Redesigning an antibody against Nosema sorting nexin-3

The starting design was an antibody Fv modelled against sorting nexin-3 from Nosema. Its heavy chain lay across a helical face and a neighbouring loop, while its light chain reached from that face onto the strands. All structures and binding effects here were computed, not measured, and may be mistaken.

Target sequence: MNILLETSISKTFCKNNKYTLYEIVCITNLPTKKNCFFKVHKRYSDFYVLHGKIKMHLKNLPPFPKKKYFKMDYSTITERMIMFDGYLRYLCHMVISNNITDECKALITSFLNIDSISLDK

Starting design: VH: QVQLQQSGPEDVKPGASVKISCKASGYSFTEYVFEWNWVKQSPGKGLEWLAHIFGFEPKSYNPSLKSRATLTVDKSSSTVYLELRSLTSEDSSVYYCARRLYGSSGYLKSYWGQGTTVTVSS VL: DIVMTQTPSSLPVSLGDQASISCRSSQSFLSIISINYLEWYLQKPGQSPKLLIYKASNRASGVPDRFSGSGSGTDFTLKISRVEAEDLGIYYCFQMLILQSTFGAGTKLELK

Predicted starting complex, target first:
């Protein structure tokens, strides 16, 4: 059985007029996830923290969007949606291909609210 | 402007191997998230996806290749290679490389090589 | 394996007509999610394919606004509001999942 882990970002929400939440749609066949289809909501700073940790494990990461002073404008949100979408697809591909350490896998799966024990299978 | 230049035509015998190159120019090979795809088109037929590499490491292959294919990347020359082994007449086709680029503008760009004709004849 | 069923296989038109091309994925689980990694390409004789639409509905740079894409999950449509001579050729849909990608068989847009 091939491992399935697919993500997509196509929708955002404004939270309390303060920041943008990016909706990550996920589909997986990992056995520790009860629902094969689910959504996770993350903001720029969540991605920033993940990026900082992942840099310790992966050499050839996709470009990461720069911090912006006026981060709520439409062009910034649109740019970030595309960049985060590609970033996550890369990370999911690395998880599936098993080309990374168990610690790195756990960082990625934890970000997506998937229990890390499932990657041992 | 990114340009993809593929290696020239190949005339080979059944059972041989071929290694097709695809060289990118116009941007730094290391500046952007990019994906490479290799695509086959037999004479008078449609497009068939063969293989994909995401950046430099994660690779996937069409199961129809039955492990006869290998992707490699040479970072220093900005070149991706597709090696096909154990060739048959069914492998006679045009082979395209294609690059997908997520640039600083946030928009997807797609570039295609000119194609490489492989002819397998006894 | 994933099959992309593209209809029709041939679409005869007059210039100025509206054209509509459908693409359906065999992966039924995609119908319950909004993953839209689907592209549309045009290939003219003797040329490499050219990207028209990415992520189901986004026009690529330089593509005229008479081209529009729609759909999600398993069912996708490309529309051309007013066919011009330069639009003739073979159209392909391309679905990208992380481990496997698949082209449709193609639709030939041709004059009546």
């Amino acid at each position: 059985m091939n491992i399935l882990l697919e993500t997509s970002i196509s929708k955002t929400f404004c939270k309390n007029n303060k920041y943008t939440l990016y909706e990550i749609v996920c589909i997986t066949n990992l056995p520790t996830k009860k629902n094969c289809f689910f959504k996770v909501h993350k903001r720029y700073s969540d991605f920033y923290v993940l990026h900082g940790k992942i840099k310790m494990h992966l050499k050839n990461l996709p470009p990461f969007p720069k911090k912006k002073y006026f981060k709520m404008d439409y062009s910034t949100i649109t740019e970030r949606m595309i960049m985060f979408d590609g970033y996550l697809r890369y990370l999911c591909h690395m998880v599936i291909s098993n080309n990374i350490t168990d610690e790195c896998k756990a960082l990625i799966t934890s970000f997506l609210n998937i229990d890390s024990i499932s990657l041992d299978k | 402007q990114v340009q993809l230049q593929q290696s020239g035509p190949e005339d080979v015998k059944p059972g041989a191997s071929v290694k097709i190159s695809c060289k990118a120019s116009g941007y730094s090979f290391t500046e952007y998230v990019f994906e490479w795809n290799w695509v086959k088109q037999s004479p008078g037929k449609g497009l068939e996806w063969l293989a994909h590499i995401f950046g430099f490491e994660p690779k996937s292959y069409n199961p129809s290749l039955k492990s006869r294919a290998t992707l490699t990347v040479d970072k220093s020359s900005s070149t991706v290679y597709l090696e096909l082994r154990s060739l048959t007449s069914e492998d006679s086709s045009v082979y395209y490389c294609a690059r997908r680029l997520y640039g600083s503008s946030g928009y997807l760009k797609s570039y295609w090589g000119q194609g490489t004709t492989v002819t397998v004849s006894s | 394996d994933i099959v992309m069923t593209q209809t029709p296989s041939s679409l005869p038109v007059s210039l100025g007509d509206q054209a509509s091309i459908s693409c359906r994925s065999s992966q039924s689980f995609l119908s319950i999610i909004s993953i839209n990694y689907l592209e549309w390409y045009l290939q003219k004789p003797g040329q490499s394919p050219k990207l028209l639409i990415y992520k189901a509905s986004n026009r690529a740079s330089g593509v005229p606004d008479r081209f529009s894409g729609s759909g999600s999950g398993t069912d996708f449509t490309l529309k051309i509001s007013r066919v011009e001579a330069e639009d003739l050729g073979i159209y392909y849909c391309f679905q990208m999942l992380i481990l496997q990608s698949t082209f449709g068989a193609g639709t030939k847009l041709e004059l009546k």

Residues are numbered sequentially along each chain, not by an antibody convention. Heavy-chain Phe54 and Pro58 rested against target Tyr90 and His93, and light-chain Phe29 and Ile33 covered a hydrophobic patch around target Ile27. Light-chain Tyr37 and Lys55 both engaged target Asp85.

Round 1 put asparagine in place of heavy-chain Pro58, glutamine in place of light-chain Tyr37 and serine in place of light-chain Lys55. The predicted hold became far looser than that of the starting design, which remained the incumbent, or best so far. No reliable pose emerged, but serine could not have kept the lysine's salt bridge to target Asp85.

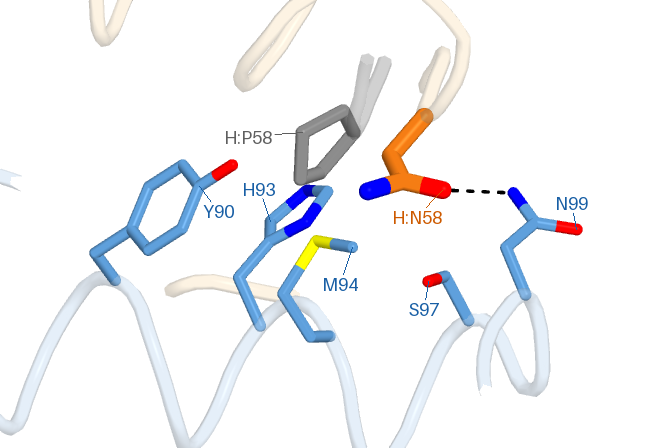
Asparagine (orange) in place of heavy-chain Pro58 (gray), with target Tyr90, His93 and Met94 (blue). In every panel, a dashed line is a polar contact in that particular model; the description keeps to bonds found in a majority of the models.

Round 2 tried glutamine in place of heavy-chain Pro58, with tryptophan and histidine in place of light-chain Tyr37 and Leu97. Predicted binding fell steeply, and the variant could not be placed with confidence. The tyrosine had hydrogen-bonded to target Asp85 and the Thr7 backbone, an arrangement that bulkier tryptophan may not have matched.

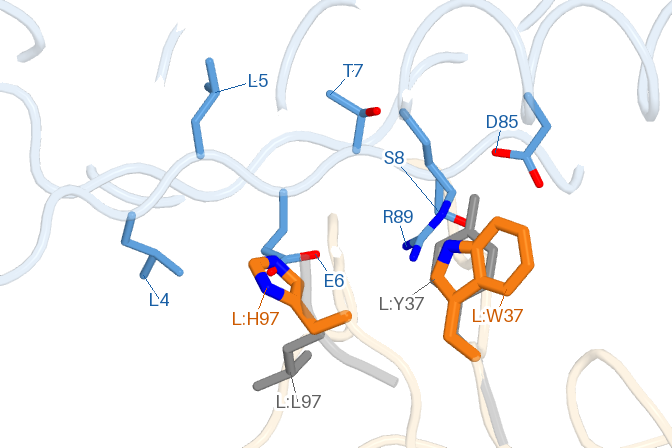
Light-chain Trp37 and His97 overlaid on the earlier pose, with target Glu6, Thr7 and Asp85.

Round 3 put isoleucine and arginine in place of heavy-chain Phe54 and Tyr102, and tyrosine in place of light-chain Ile98. The variant was modelled as a much weaker binder, with no dependable pose. Ile98 had nestled among target Glu6, Arg89, Cys92, His93 and Ile96, where an aromatic ring may have been too large.

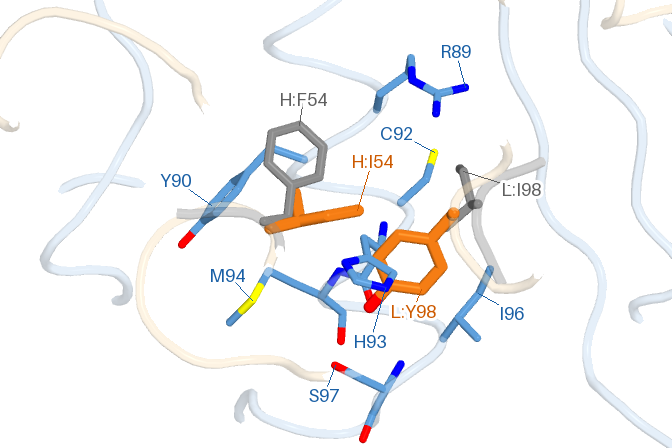
Light-chain Tyr98 and heavy-chain Ile54 overlaid on the earlier pose, with target Arg89, Tyr90, His93 and Ile96.

Round 4 tried leucine and isoleucine in place of heavy-chain Val33 and Phe56, and leucine in place of light-chain Phe29. These greatly weakened expected affinity. The original residues had met the target's loop at Asn60, Pro62 and Pro63 and its strands at Leu4 and Ile27. Every replacement stayed hydrophobic, suggesting that shape mattered, though no trustworthy pose showed how.

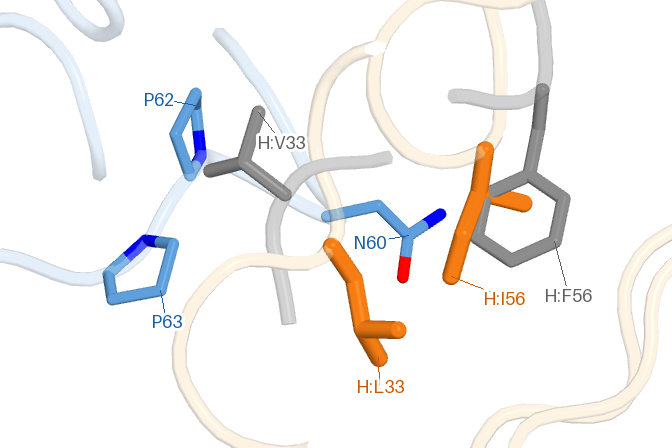
Heavy-chain Leu33 and Ile56, with target Asn60, Pro62 and Pro63.

Round 5 put proline in place of heavy-chain Tyr102 and leucine in place of light-chain Phe29. The computed outcome was strongly negative for binding, and the pose was uncertain. Losing the aromatic rings that had lain against target Ile82, Leu4 and Ile27 was a possible cause.

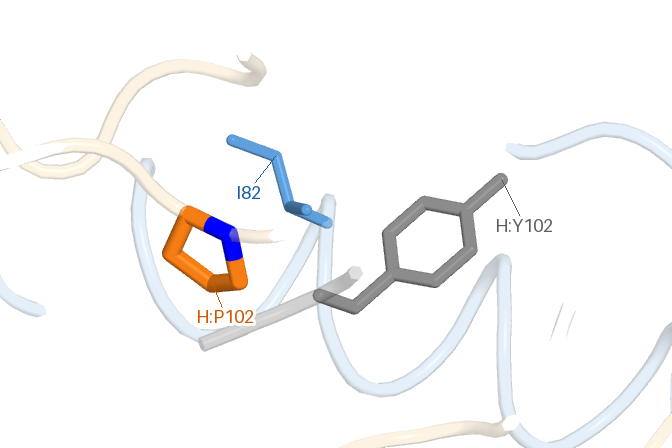
Heavy-chain Pro102 overlaid on the earlier pose, with target Ile82.

Round 6 tried arginine in place of both light-chain Ser34 and Tyr37. The predicted hold became tighter, and this variant became the incumbent. Position 34 only grazed the target before and after. Arg37 kept the hydrogen bond to the backbone of target Thr7 and formed a salt bridge with Asp85, which may have outweighed repulsion from nearby target Arg89. Light-chain Asn36 also gained a hydrogen bond to target Ser10, and heavy-chain Ser104 settled against target Glu79. Neither arginine was tested alone.

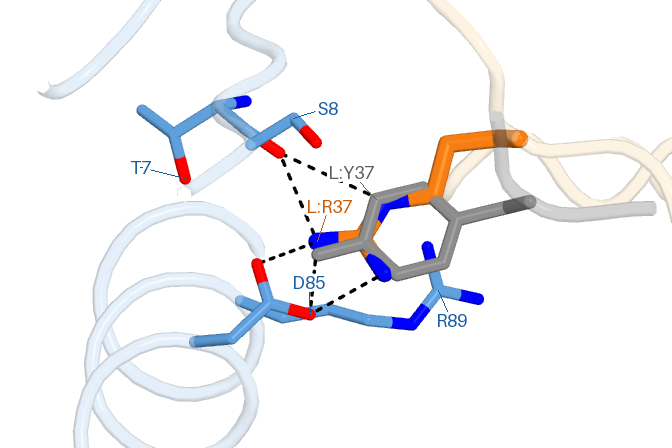
Arginine in place of light-chain Tyr37, with target Thr7, Ser8, Asp85 and Arg89.

Round 7, carrying both arginines forward, put valine and proline in place of heavy-chain Tyr32 and Tyr107. Predicted binding declined. The tyrosines had only brushed target Pro63 and Ile82, and their successors made no lasting contact. The cost may have been indirect, since heavy-chain Tyr102 lost its packing against target Ile82.

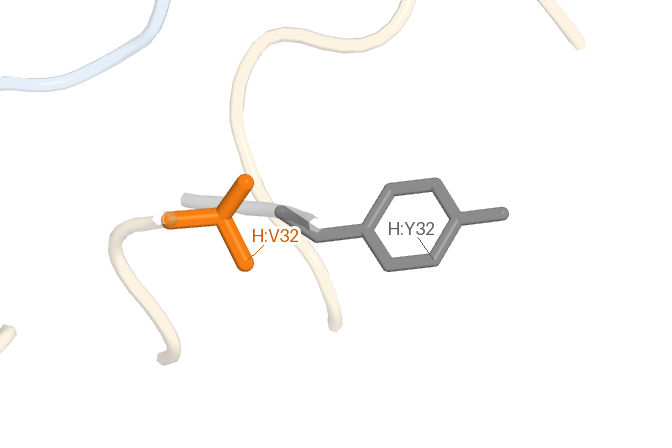
Valine in place of heavy-chain Tyr32, with the old binder overlaid on the new pose and no target residue near enough to draw.

Round 8 tried asparagine in place of heavy-chain Gly103, with methionine and tyrosine in place of light-chain Lys55 and Ile98. The variant was predicted to bind far more weakly than the incumbent. The pose shifted, although position 103 stayed peripheral. Methionine touched target Asp85 but lacked the lysine's salt bridge and its hydrogen bond to the target Ile9 backbone. Tyr98 kept a backbone bond to target Glu6 but left the helical face for Leu4 and Ile27, again suggesting a poor fit in the isoleucine's site.

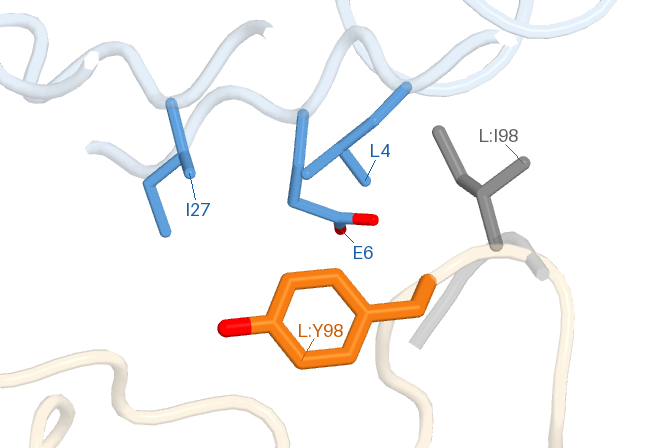
Tyrosine in place of light-chain Ile98, with target Leu4, Glu6 and Ile27 and the old binder overlaid on the new pose.

Round 9 put phenylalanine and alanine in place of heavy-chain Tyr102 and Ser104, and isoleucine in place of light-chain Leu97. These sharply reduced modelled affinity. Phe102 still met target Ile82 but no longer Gly86, Ala104 scarcely reached target Glu79, and Ile97 stayed against target Glu6. Hydrogen bonds from light-chain Asn36 and Met96 to target Ser10 and Arg89 disappeared, so small changes may have spread across the interface.

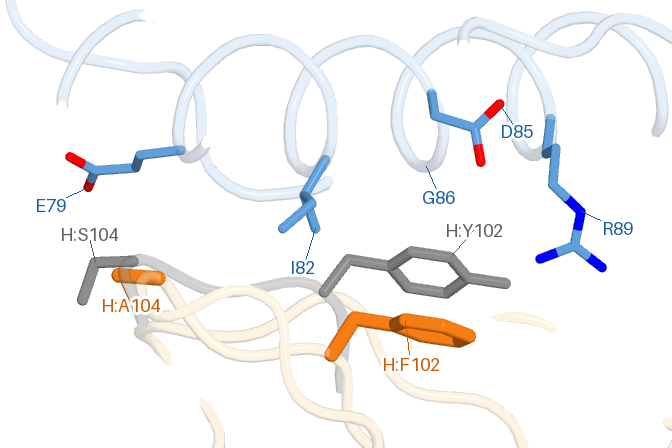
Heavy-chain Phe102 and Ala104, with target Glu79, Ile82 and Gly86.

Round 10 tried serine and glutamine in place of heavy-chain Val33 and Tyr102, and lysine in place of light-chain Met96. The computed effect on binding was strongly negative, with no convincing pose. Polar side chains probably covered target Pro62, Ile82 and Gly86 poorly, and lysine brought positive charge to a position that had touched target Arg89.

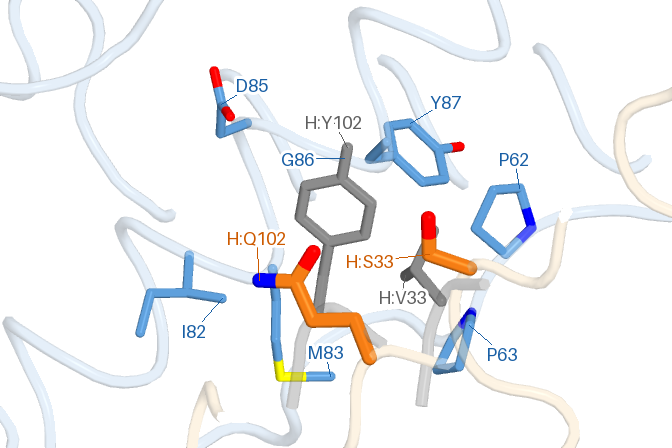
Heavy-chain Gln102 and Ser33, with target Pro62, Ile82 and Gly86.

Round 11 put leucine and histidine in place of heavy-chain Pro58 and Tyr102, and threonine in place of light-chain Tyr54. The predicted hold loosened greatly, and the pose was unresolved. Tyr54, a framework residue, had only skimmed target Ile82, so disturbed heavy-chain packing along the helical face seemed the likelier cause.

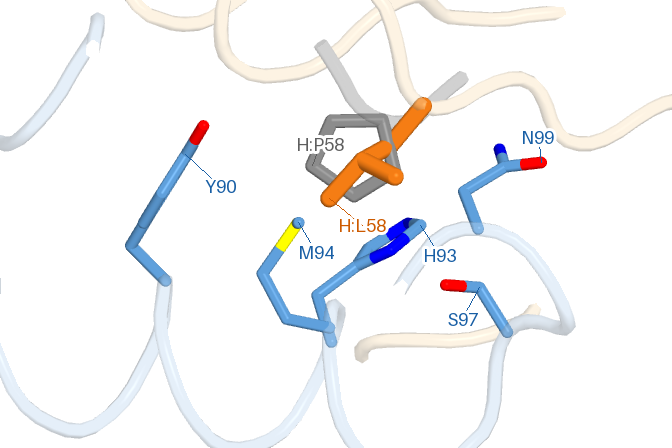
Leucine in place of heavy-chain Pro58, with target Tyr90, His93 and Met94.

Round 12 tried tyrosine and phenylalanine in place of heavy-chain Glu35 and Ser60, and asparagine in place of light-chain Met96. Expected binding dropped steeply. No reliable pose was found, but tyrosine could not have supplied the glutamate's salt bridge to target Arg89, nor phenylalanine the serine's hydrogen bond to target His93.

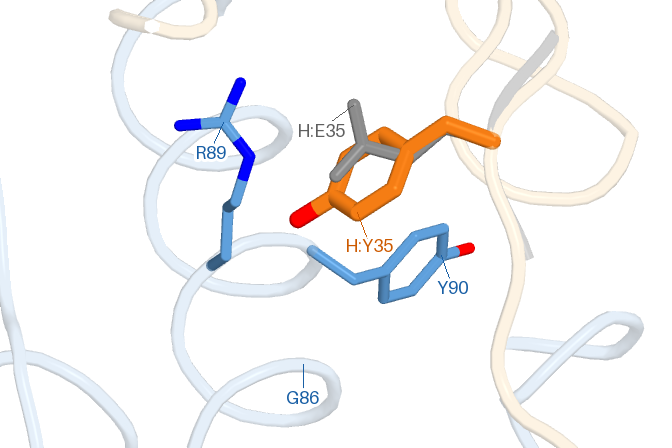
Heavy-chain Tyr35 overlaid on the earlier pose, with target Gly86, Arg89 and Tyr90.

Round 13 put tyrosine in place of heavy-chain Phe34 and proline in place of both heavy-chain Phe56 and Gly106. The variant was modelled as a stronger binder and became the incumbent. Direct contacts did not explain this: position 34 remained off the target, Pro56 gave up target Asn60, and Pro106 only brushed target Ile82. However, heavy-chain Val33 left target Gly86, met Asn60 and Leu61, and formed a backbone-to-backbone hydrogen bond with Leu61. Together, the replacements may have reshaped or stiffened the binding loops.

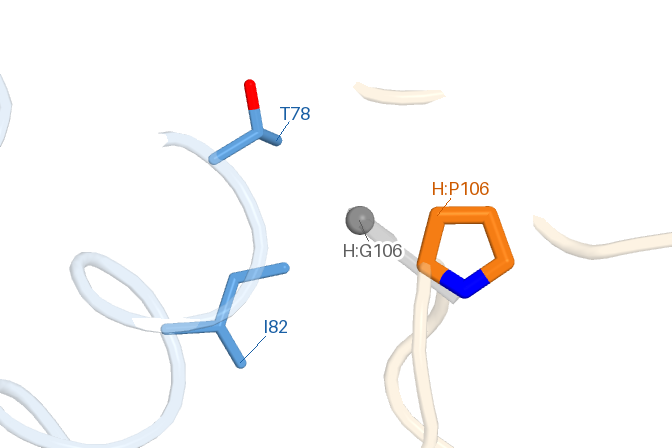
Proline in place of heavy-chain Gly106, with target Thr78 and Ile82.

Round 14 built on this incumbent with aspartate in place of heavy-chain Pro58 and phenylalanine in place of light-chain Tyr54. These greatly weakened predicted affinity. Aspartate kept contact with target Met94 and hydrogen-bonded to Ser97 and Asn99, but abandoned Tyr90 and His93. Position 54 lost its faint contact, and the backbone bond to target Leu61 vanished. The new polar bonds apparently did not repay these losses.

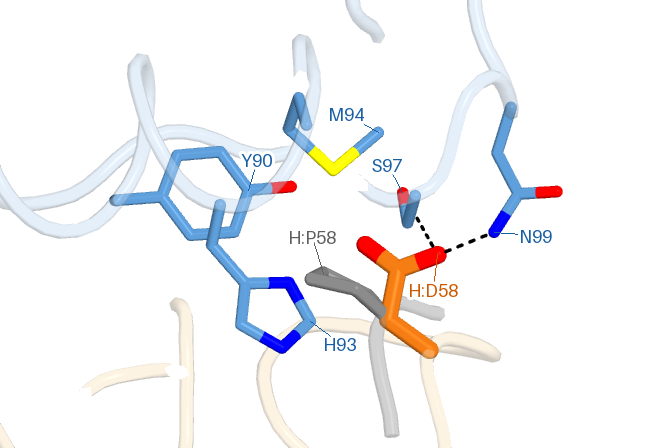
Aspartate in place of heavy-chain Pro58, with target Tyr90, His93, Met94, Ser97 and Asn99.

Round 15 put glycine and lysine in place of heavy-chain Tyr32 and Glu35, and histidine in place of light-chain Leu97. The computed outcome was strongly negative for binding, and no pose was dependable. Glycine removed a ring that by then rested on target Pro63, while lysine probably turned attraction to target Arg89 into repulsion.

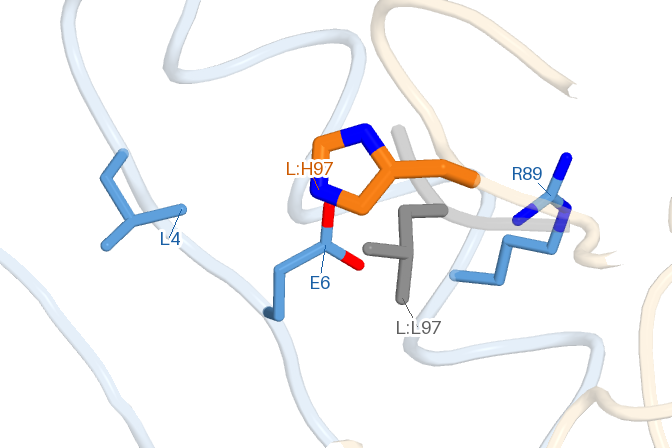
Light-chain His97 overlaid on the earlier pose, with target Leu4, Glu6 and Arg89.

The best design overall came from round 13 and was predicted to bind far better than the start. It carried light-chain Arg34 and Arg37 with heavy-chain Tyr34, Pro56 and Pro106.

Final design: VH: QVQLQQSGPEDVKPGASVKISCKASGYSFTEYVYEWNWVKQSPGKGLEWLAHIFGPEPKSYNPSLKSRATLTVDKSSSTVYLELRSLTSEDSSVYYCARRLYGSSPYLKSYWGQGTTVTVSS VL: DIVMTQTPSSLPVSLGDQASISCRSSQSFLSIIRINRLEWYLQKPGQSPKLLIYKASNRASGVPDRFSGSGSGTDFTLKISRVEAEDLGIYYCFQMLILQSTFGAGTKLELK

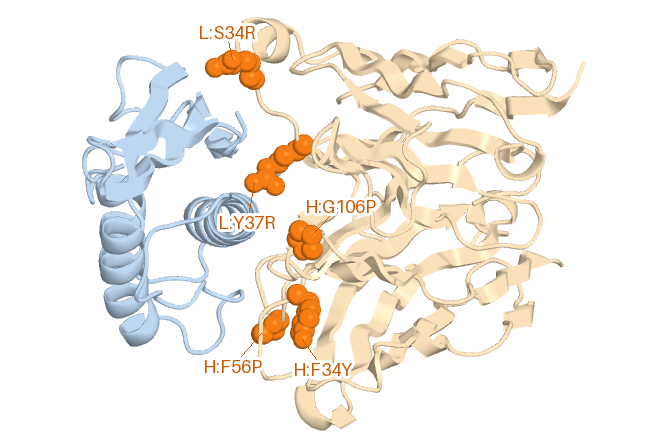
The final complex, with the target pale blue, the binder pale orange and side chains that differ from the start as orange spheres.

Because replacements always came in groups, the preferences at single positions were inferences. The predictions favored matching the target's charges, with positive light-chain Arg37 and Lys55 at target Asp85 and negative heavy-chain Glu35 at target Arg89. On the helical face they favored close nonpolar packing from heavy-chain Phe54 and Pro58 and light-chain Met96 and Ile98, along with tyrosine at heavy-chain 102 and a small hydrogen-bonding residue at heavy-chain 60. Hydrophobic light-chain Phe29 and Ile33 suited the strands, and heavy-chain Val33 suited the loop. They disfavored variants that removed the salt bridges, put a bulky ring at light-chain 98, or replaced heavy-chain Pro58 or Tyr102.